User: The target is a PAS domain-containing protein from Rhodospirillales.

Target sequence: MIEQSTMATLASFSLPESAAPKIKALHDYWQSIHPAAGVLPGRRHFDPIDIPELLPSIWMIDVQRAPRRFRFRLVGTEIVKFTGRDVTGRWLDEVYPDYEKTEAYSMHRDCAETGRPGYRKSGVLSNPRRGRVEAERLYLPLAEDGHTVNIVLVMTLYSGEPSPRRL

Starting minibinder: MDKKIEKVLIDIAEYIKWQIEDNGLSPEEVEKSWKEFFKRWQRKRLGRYGLSEEEIKKLERKIEELVRFKKLMTYLSK

The predicted pose of the binder on its target:
Amino acid sequence: MIEQSTMATLASFSLPESAAPKIKALHDYWQSIHPAAGVLPGRRHFDPIDIPELLPSIWMIDVQRAPRRFRFRLVGTEIVKFTGRDVTGRWLDEVYPDYEKTEAYSMHRDCAETGRPGYRKSGVLSNPRRGRVEAERLYLPLAEDGHTVNIVLVMTLYSGEPSPRRL
Amino acid sequence: MDKKIEKVLIDIAEYIKWQIEDNGLSPEEVEKSWKEFFKRWQRKRLGRYGLSEEEIKKLERKIEELVRFKKLMTYLSK
Repeated sequence: MIEQSTMATLASFSLPESAAPKIKALHDYWQSIHPAAGVLPGRRHFDPIDIPELLPSIWMIDVQRAPRRFRFRLVGTEIVKFTGRDVTGRWLDEVYPDYEKTEAYSMHRDCAETGRPGYRKSGVLSNPRRGRVEAERLYLPLAEDGHTVNIVLVMTLYSGEPSPRRL
Repeated sequence: MDKKIEKVLIDIAEYIKWQIEDNGLSPEEVEKSWKEFFKRWQRKRLGRYGLSEEEIKKLERKIEELVRFKKLMTYLSK
């Protein structure tokens, strides 16, 4: 739970105007499926048939709370293409060295603990398959009981041109 | 294949992939169920694409081929 000691850090979430159309679309969809004010949507409210064009860029993380751990529930195919590996079913701390020191962990933890969306545009990523890239991510909480987050829904969009080096 | 039809096919294929992974369906369960998945998708989504009856039949045949020859995930990975 986010502390209430600093209202500026707890201000309502909003996406920047520069956010990608797919990011805005997923955020709008997530808003539309809330069962009531102050009640988070659960997995049962999320119907992939409503947003098929977004699914390739979405991944879901199951939240375990005692002890806190995160597991890939499913990984969209555009993300699999970028990483070169389908890690569905694996624990994030087993896939990524030093996961708990990463910005991604902080975003997953904060989303799970506060029930608030997160948005981040990461810097340049080096990727042998794609060269230099930037990642735009939206993190959305799902809570089957409406309050205790049990899934973090993440959209990741990669941007940047591959840097082909020909011999 | 027409780019419009291919886009729709990718959307359907990804939806079916989500059905497999999110619900833990075996490939055999998908083979038995894909037509019902397609019919649900048809009822809820196909009107949004303005497809002819011939185009819809083509989509159904392509999905059947992908499911029957177990090529659904390979197709999506391209």

All structures and outcomes here are computed, with no experimental check.

The first design changes the binder's lysine 17 to glutamine and arginine 40 to isoleucine. Lys17 hydrogen-bonds to the target's Val75 backbone and touches Thr77; Arg40 pairs with its Asp47 and touches Ile49. What happens?

Model: A large predicted loss. No reliable pose emerges, so new contacts are unknown. Removing two positive charges may matter, but neither edit is isolated.

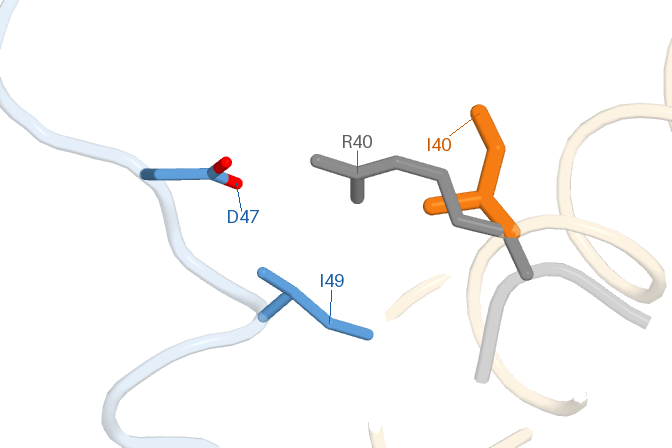
Arginine 40 to isoleucine, with the old side chain gray, the new one orange and the target's Asp47 and Ile49 blue. Dashes in these pictures mark polar contacts in a single prediction; the discussion ignores those that don't recur across predictions.

User: What about leucine 76 to serine and serine 77 to histidine? Leu76 rests on the target's Thr77, and Ser77 grazes its Lys81.

Model: The prediction is a loss. Neither new residue keeps a lasting contact, and giving up leucine's nonpolar packing probably contributes.

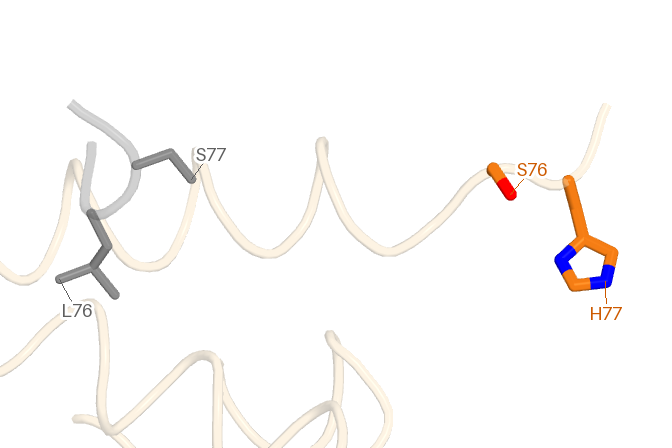
Leucine 76 to serine and serine 77 to histidine, with the old binder overlaid on the new pose and no target residue near enough to draw.

User: And arginine 40 to alanine with glutamine 42 to methionine? Arg40 meets the target's Asp47 and Ile49; Gln42 has no regular partner.

Model: No real change is predicted, so the template stays. Ala40 only brushes Ile49, and Met42 makes no lasting contact. The salt bridge to Asp47 appears dispensable here.

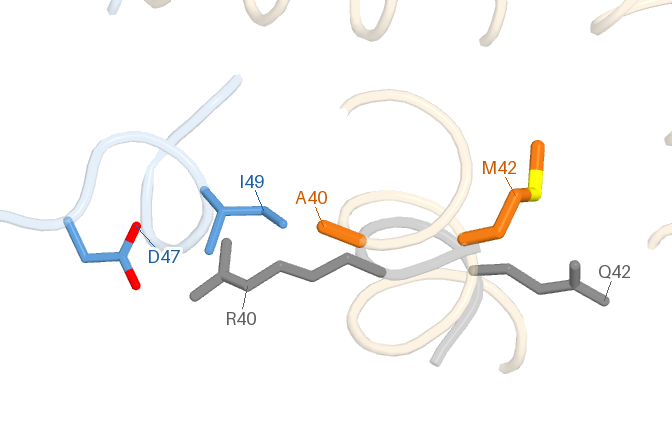
Arginine 40 to alanine and glutamine 42 to methionine, with the target's Asp47 and Ile49.

User: Next come lysine 17 to proline and glutamate 21 to glutamine, both in helix 1. Lys17 meets the target's Val75 and Thr77; Glu21 touches its Leu74, near the like-charged Asp86.

Model: The predicted loss is large, with no dependable pose. Proline lacks the backbone NH a helix needs and may distort it, though Gln21 could contribute.

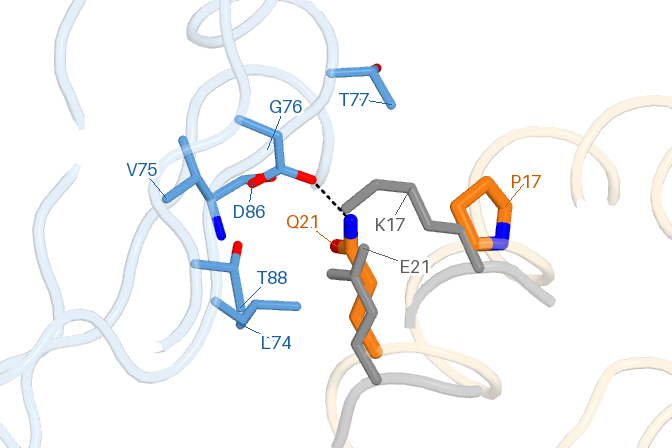
Lysine 17 to proline and glutamate 21 to glutamine, with the target's Leu74, Val75, Thr77 and Asp86.

User: Take glutamate 14 to serine with glutamate 21 to valine. Glu14 touches the target's Leu55 and Pro56 and hydrogen-bonds to Thr77; Glu21 lies against its Leu74.

Model: This gives a predicted loss. Ser14 only skims its old partners, Val21 keeps Leu74, and the binder's Lys44 loses its bridge to the target's Asp50. Either edit could be responsible.

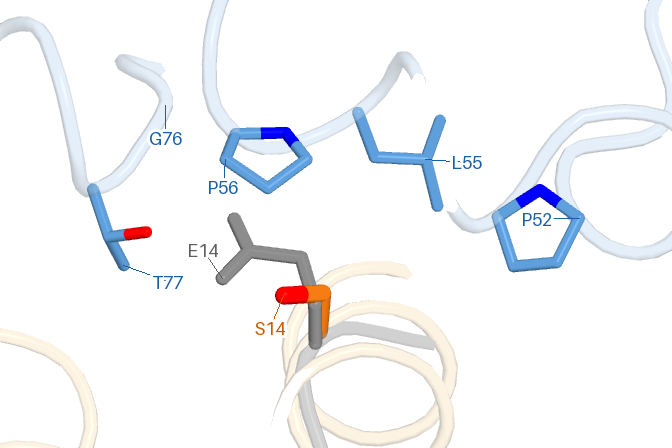
Glutamate 14 to serine, with the target's Leu55, Pro56 and Thr77.

User: How about glutamate 14 to lysine and leucine 76 to alanine? Both old residues contact the target's Thr77.

Model: The prediction is about level, and the template stands. The binder shifts: Lys14 reaches the target's Leu74, Val75 backbone and Asp86, while Lys17 loses its contacts and Ala76 holds none. The new salt bridge to Asp86 may help offset those losses.

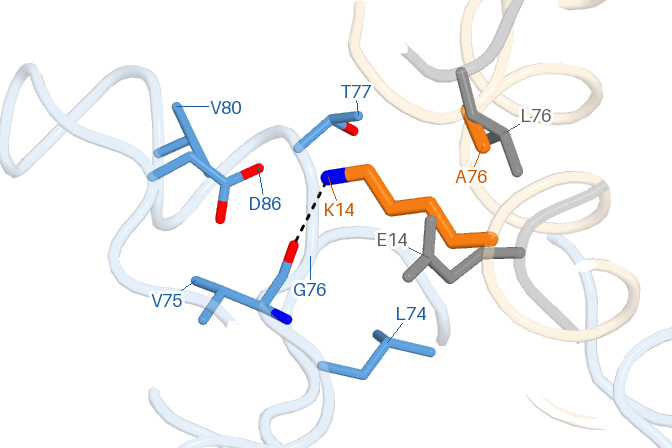
Glutamate 14 to lysine and leucine 76 to alanine, with the old binder overlaid on the new pose by the target's Leu74, Val75, Thr77 and Asp86.

User: Now tryptophan 18 to phenylalanine and serine 77 to leucine. Trp18 sits among the target's Phe46, Pro48, Leu55, Ile58, Met60 and Leu74; Ser77 grazes its Lys81.

Model: A large predicted gain makes this the template. Phe18 keeps all six partners, Leu77 lies against the target's Val80 and Lys81, and the binder's Met73 reaches Thr77. The smaller ring may fit the nonpolar pocket better while leucine extends helix 4's contact, but their shares are unknown.

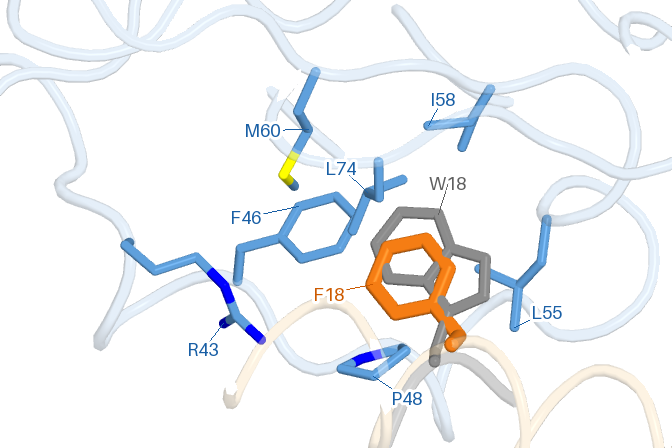
Tryptophan 18 to phenylalanine, among the target's Phe46, Pro48, Leu55, Ile58, Met60 and Leu74.

User: From there, glutamate 21 to serine and lysine 78 to tryptophan? Glu21 now touches the target's Thr88, near Asp86; Lys78, at the binder's tip, brushes its Lys81.

Model: That brings a predicted loss. Ser21 scarcely reaches the target's Arg73 and Leu74, and Trp78 finds no lasting partner. Thinner packing may explain it.

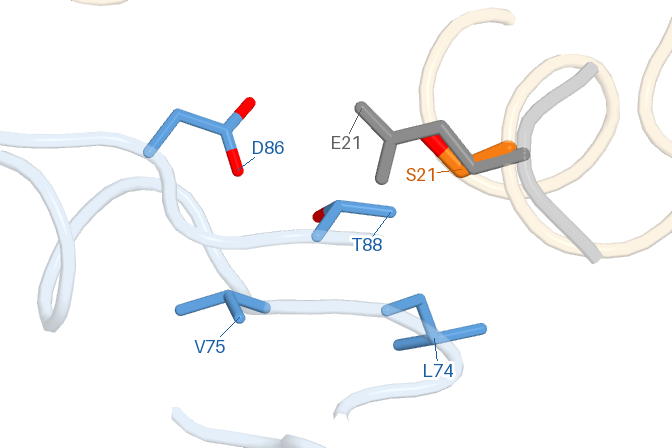
Glutamate 21 to serine, with the target's Leu74, Asp86 and Thr88.

User: And glutamate 21 to lysine with leucine 76 to valine? Glu21 lies near the target's Asp86; Leu76 touches its Thr77 and forms a backbone hydrogen bond with Lys81.

Model: A large loss is predicted. Lys21 pairs with Asp86 and bonds to the target's Val75 backbone, but Lys17 loses that same bond, and Val76 loses contact. The two lysines may compete, and valine is a shorter, poorer helix former than leucine.

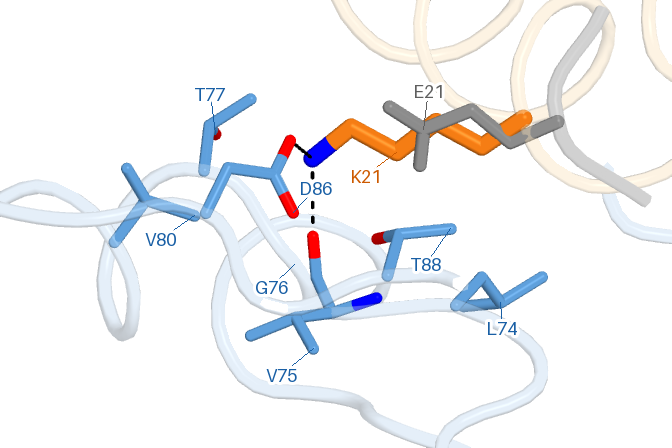
Glutamate 21 to lysine, with the target's Leu74, Val75 and Asp86.

User: Consider tyrosine 15 to phenylalanine and glutamate 21 to valine. Tyr15 covers the target's Pro48 and Ile49; Glu21 touches its Thr88.

Model: The pair produces a large predicted loss. Phe15 keeps both partners and Val21 touches the target's Leu74, while the binder's Asp22 and Met73 lose packing. Branched valine may suit helix 1 poorly.

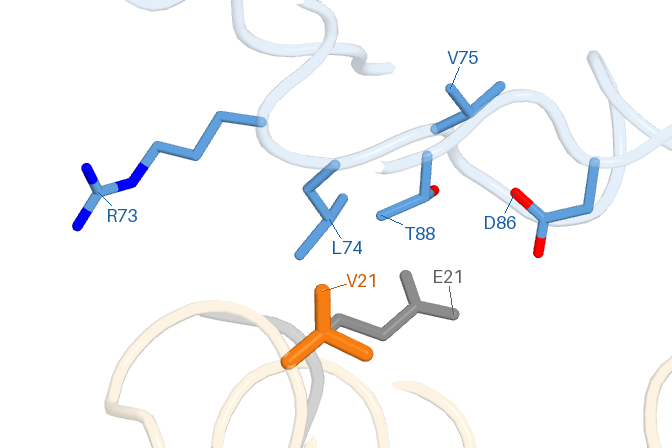
Glutamate 21 to valine, with the target's Leu74, Asp86 and Thr88.

User: What if tyrosine 15 to phenylalanine comes with arginine 40 to histidine? Both old residues touch the target's Ile49, and Arg40 pairs with its Asp47.

Model: It is a predicted loss. Phe15 adds the target's Leu55; His40 keeps Ile49 without the salt bridge. Since Ala40 was tolerated earlier, the missing tyrosine hydroxyl is a suspect, though the contacts show no role for it.

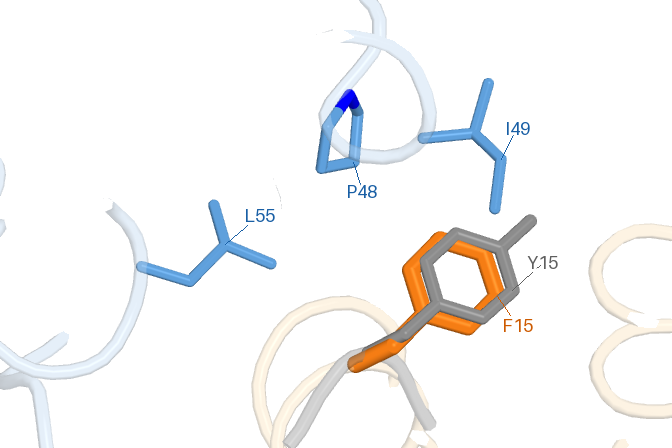
Tyrosine 15 to phenylalanine, with the target's Pro48, Ile49 and Leu55.

User: Then glutamate 14 to serine and tryptophan 41 to phenylalanine? Glu14 touches the target's Pro56 and hydrogen-bonds to Thr77; Trp41, in helix 2, covers its Ile49 and Pro52.

Model: This is a predicted gain, and both edits enter the template. Ser14 keeps only Pro56, Phe41 keeps both partners, and the binder's Asp11 now reaches Pro52. Smaller side chains may let the helices settle better, though neither edit is tested alone.

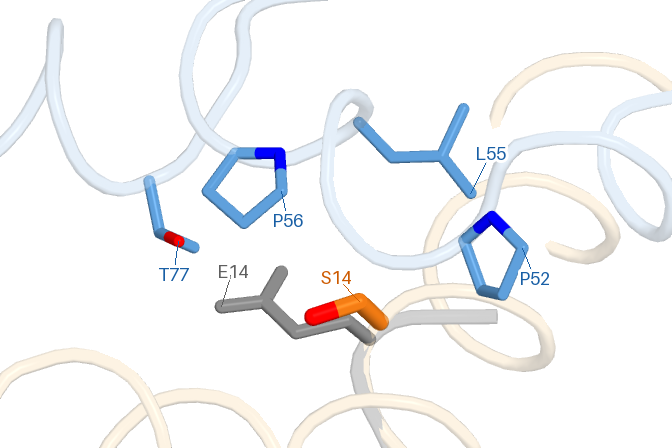
Glutamate 14 to serine, with the target's Pro52, Pro56 and Thr77.

User: Next are aspartate 11 to asparagine and glutamate 21 to valine. Asp11 touches the target's Pro52 near Glu53; Glu21 sits near its Asp86.

Model: Despite removing two like-charge pairings, this is a large predicted loss. Asn11 touches Pro52 and Glu53, and Val21 touches the target's Leu74, but the binder's Met73, Leu77 and Lys78 lose contacts. Valine, now in three losing designs, is the likelier cause.

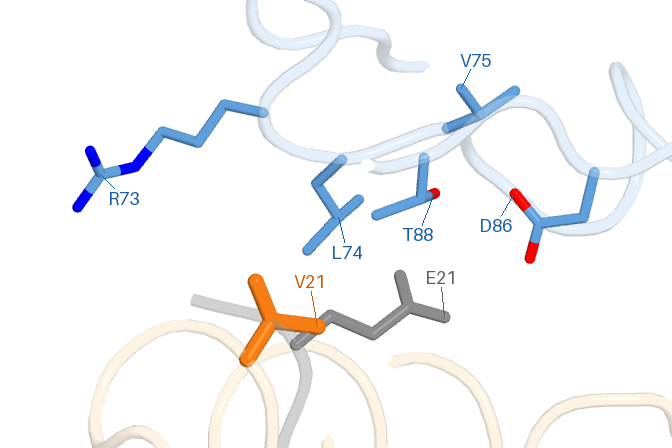
Glutamate 21 to valine, near the target's Arg73, Leu74 and Asp86.

User: What about tyrosine 15 to isoleucine and leucine 76 to glutamine? Tyr15 covers the target's Pro48 and Ile49, and Leu76 its Thr77.

Model: Another large loss is predicted. Ile15 keeps both partners and adds the target's Pro52, but Gln76 loses contact and Lys17 its hydrogen bond. Both the aromatic ring and leucine's packing may be missed.

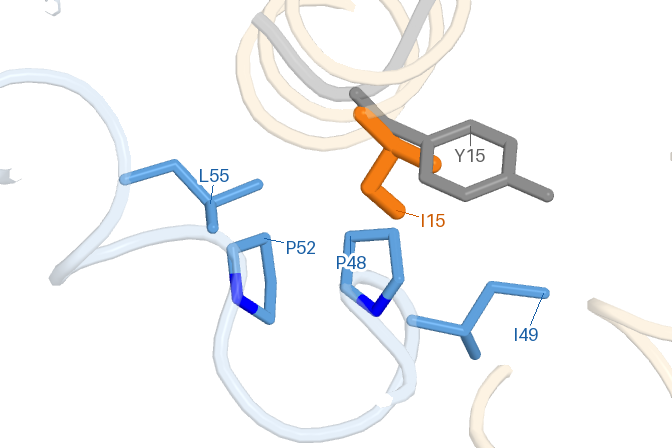
Tyrosine 15 to isoleucine, with the target's Pro48, Ile49 and Pro52.

User: And tyrosine 15 to leucine with phenylalanine 41 to asparagine? The old rings share the target's Ile49, with Tyr15 also on Pro48 and Phe41 on Pro52.

Model: The design suffers a large predicted loss. The binder adopts a different pose, with neither new residue holding contact. This nonpolar patch probably needs its aromatic cover.

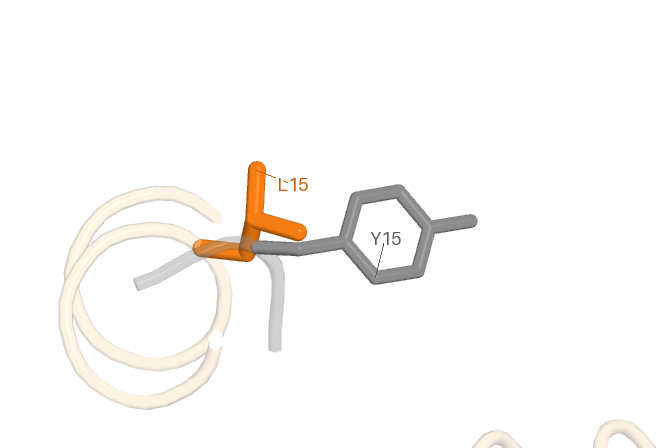
Tyrosine 15 to leucine, with the old binder overlaid on the new pose and no target residue near enough to draw.

User: Take aspartate 11 to asparagine with lysine 44 to isoleucine. Asp11 touches the target's Pro52, and Lys44 its Ile49.

Model: The prediction hardly moves, so the template is unchanged. Asn11 touches the target's Pro52 and Glu53, and Ile44 keeps Ile49. Neither charge seems essential, which further implicates Val21 in the earlier design containing Asn11.

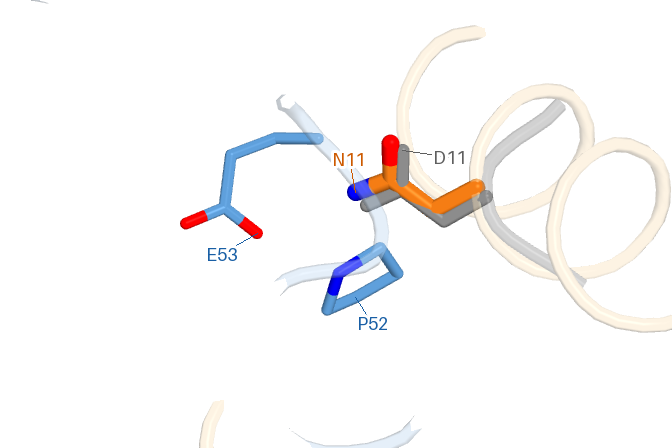
Aspartate 11 to asparagine, with the target's Pro52 and Glu53.

User: How about aspartate 11 to isoleucine and glutamate 21 to aspartate? Asp11 lies by the target's Pro52 and Glu53, and Glu21 near its Asp86.

Model: A large predicted loss follows. Ile11 adds the target's Pro56, and Asp21 touches Leu74 and Thr88, still near Asp86. The pose shifts, and the binder's Arg40, Phe41 and Lys44 lose contacts. The new packing may come at helix 2's expense.

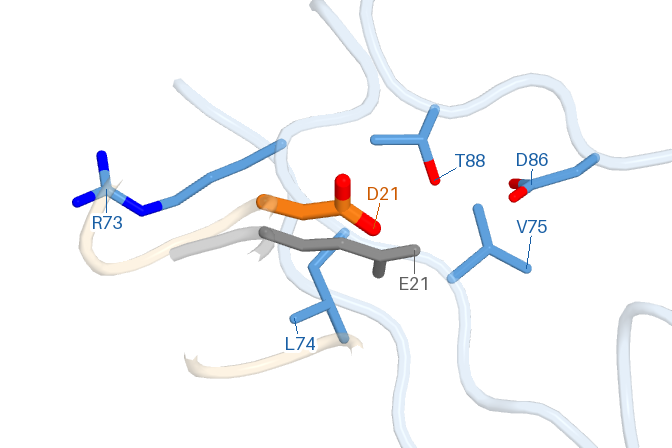
Glutamate 21 to aspartate, with the target's Leu74, Asp86 and Thr88.

User: And arginine 40 to lysine with leucine 76 to alanine? Arg40 meets the target's Asp47 and Ile49; Leu76 rests on its Thr77.

Model: The result is a large predicted loss. Both new residues keep those partners, though the binder's Asp11 and Met73 lose packing. Alanine may support helix 4 less well in this pose, but the contacts don't explain so big a drop.

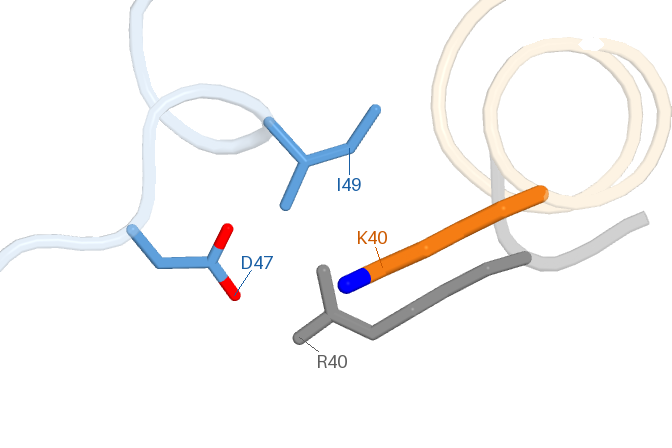
Arginine 40 to lysine, with the target's Asp47 and Ile49.

User: Which design is best overall?

Model: The current template, a large predicted gain over the start. It carries glutamate 14 to serine, tryptophan 18 to phenylalanine, tryptophan 41 to phenylalanine and serine 77 to leucine.

Final sequence: MDKKIEKVLIDIASYIKFQIEDNGLSPEEVEKSWKEFFKRFQRKRLGRYGLSEEEIKKLERKIEELVRFKKLMTYLLK

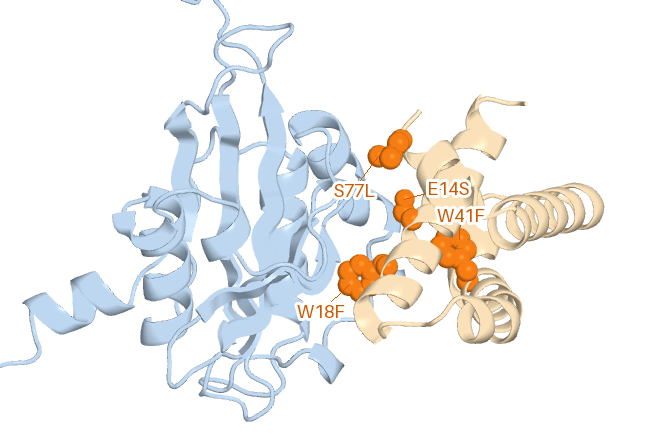
The final complex, with the target pale blue, the binder pale orange and the changed side chains as orange spheres.

User: What does this target want from a binder?

Model: The predictions favor an aromatic core: Phe18 in the target's pocket of Phe46, Pro48, Leu55, Met60 and Leu74, with Tyr15 and Phe41 covering its Pro48, Ile49 and Pro52. On helix 4, they favor nonpolar Leu76 and Leu77 against the target's Thr77 and Val80.

Around that core, the best design keeps Lys17 bonded to the target's Val75 backbone, Asp22 paired with its Arg43 and Arg73, and Arg45 with its Glu53. Binder position 14 can be small, and positions 11 and 44 tolerate losing their charge. Arg40 is worth keeping, since only alanine came without a loss.

Because edits came in pairs, the cautions are inferences. Avoid proline in helix 1, replacing Tyr15, shrinking Leu76 or making it polar, and removing the ring at 41. Keep Glu21 too: although it sits near the target's Asp86, every design replacing it is a predicted loss, even the one that turns that repulsion into a salt bridge.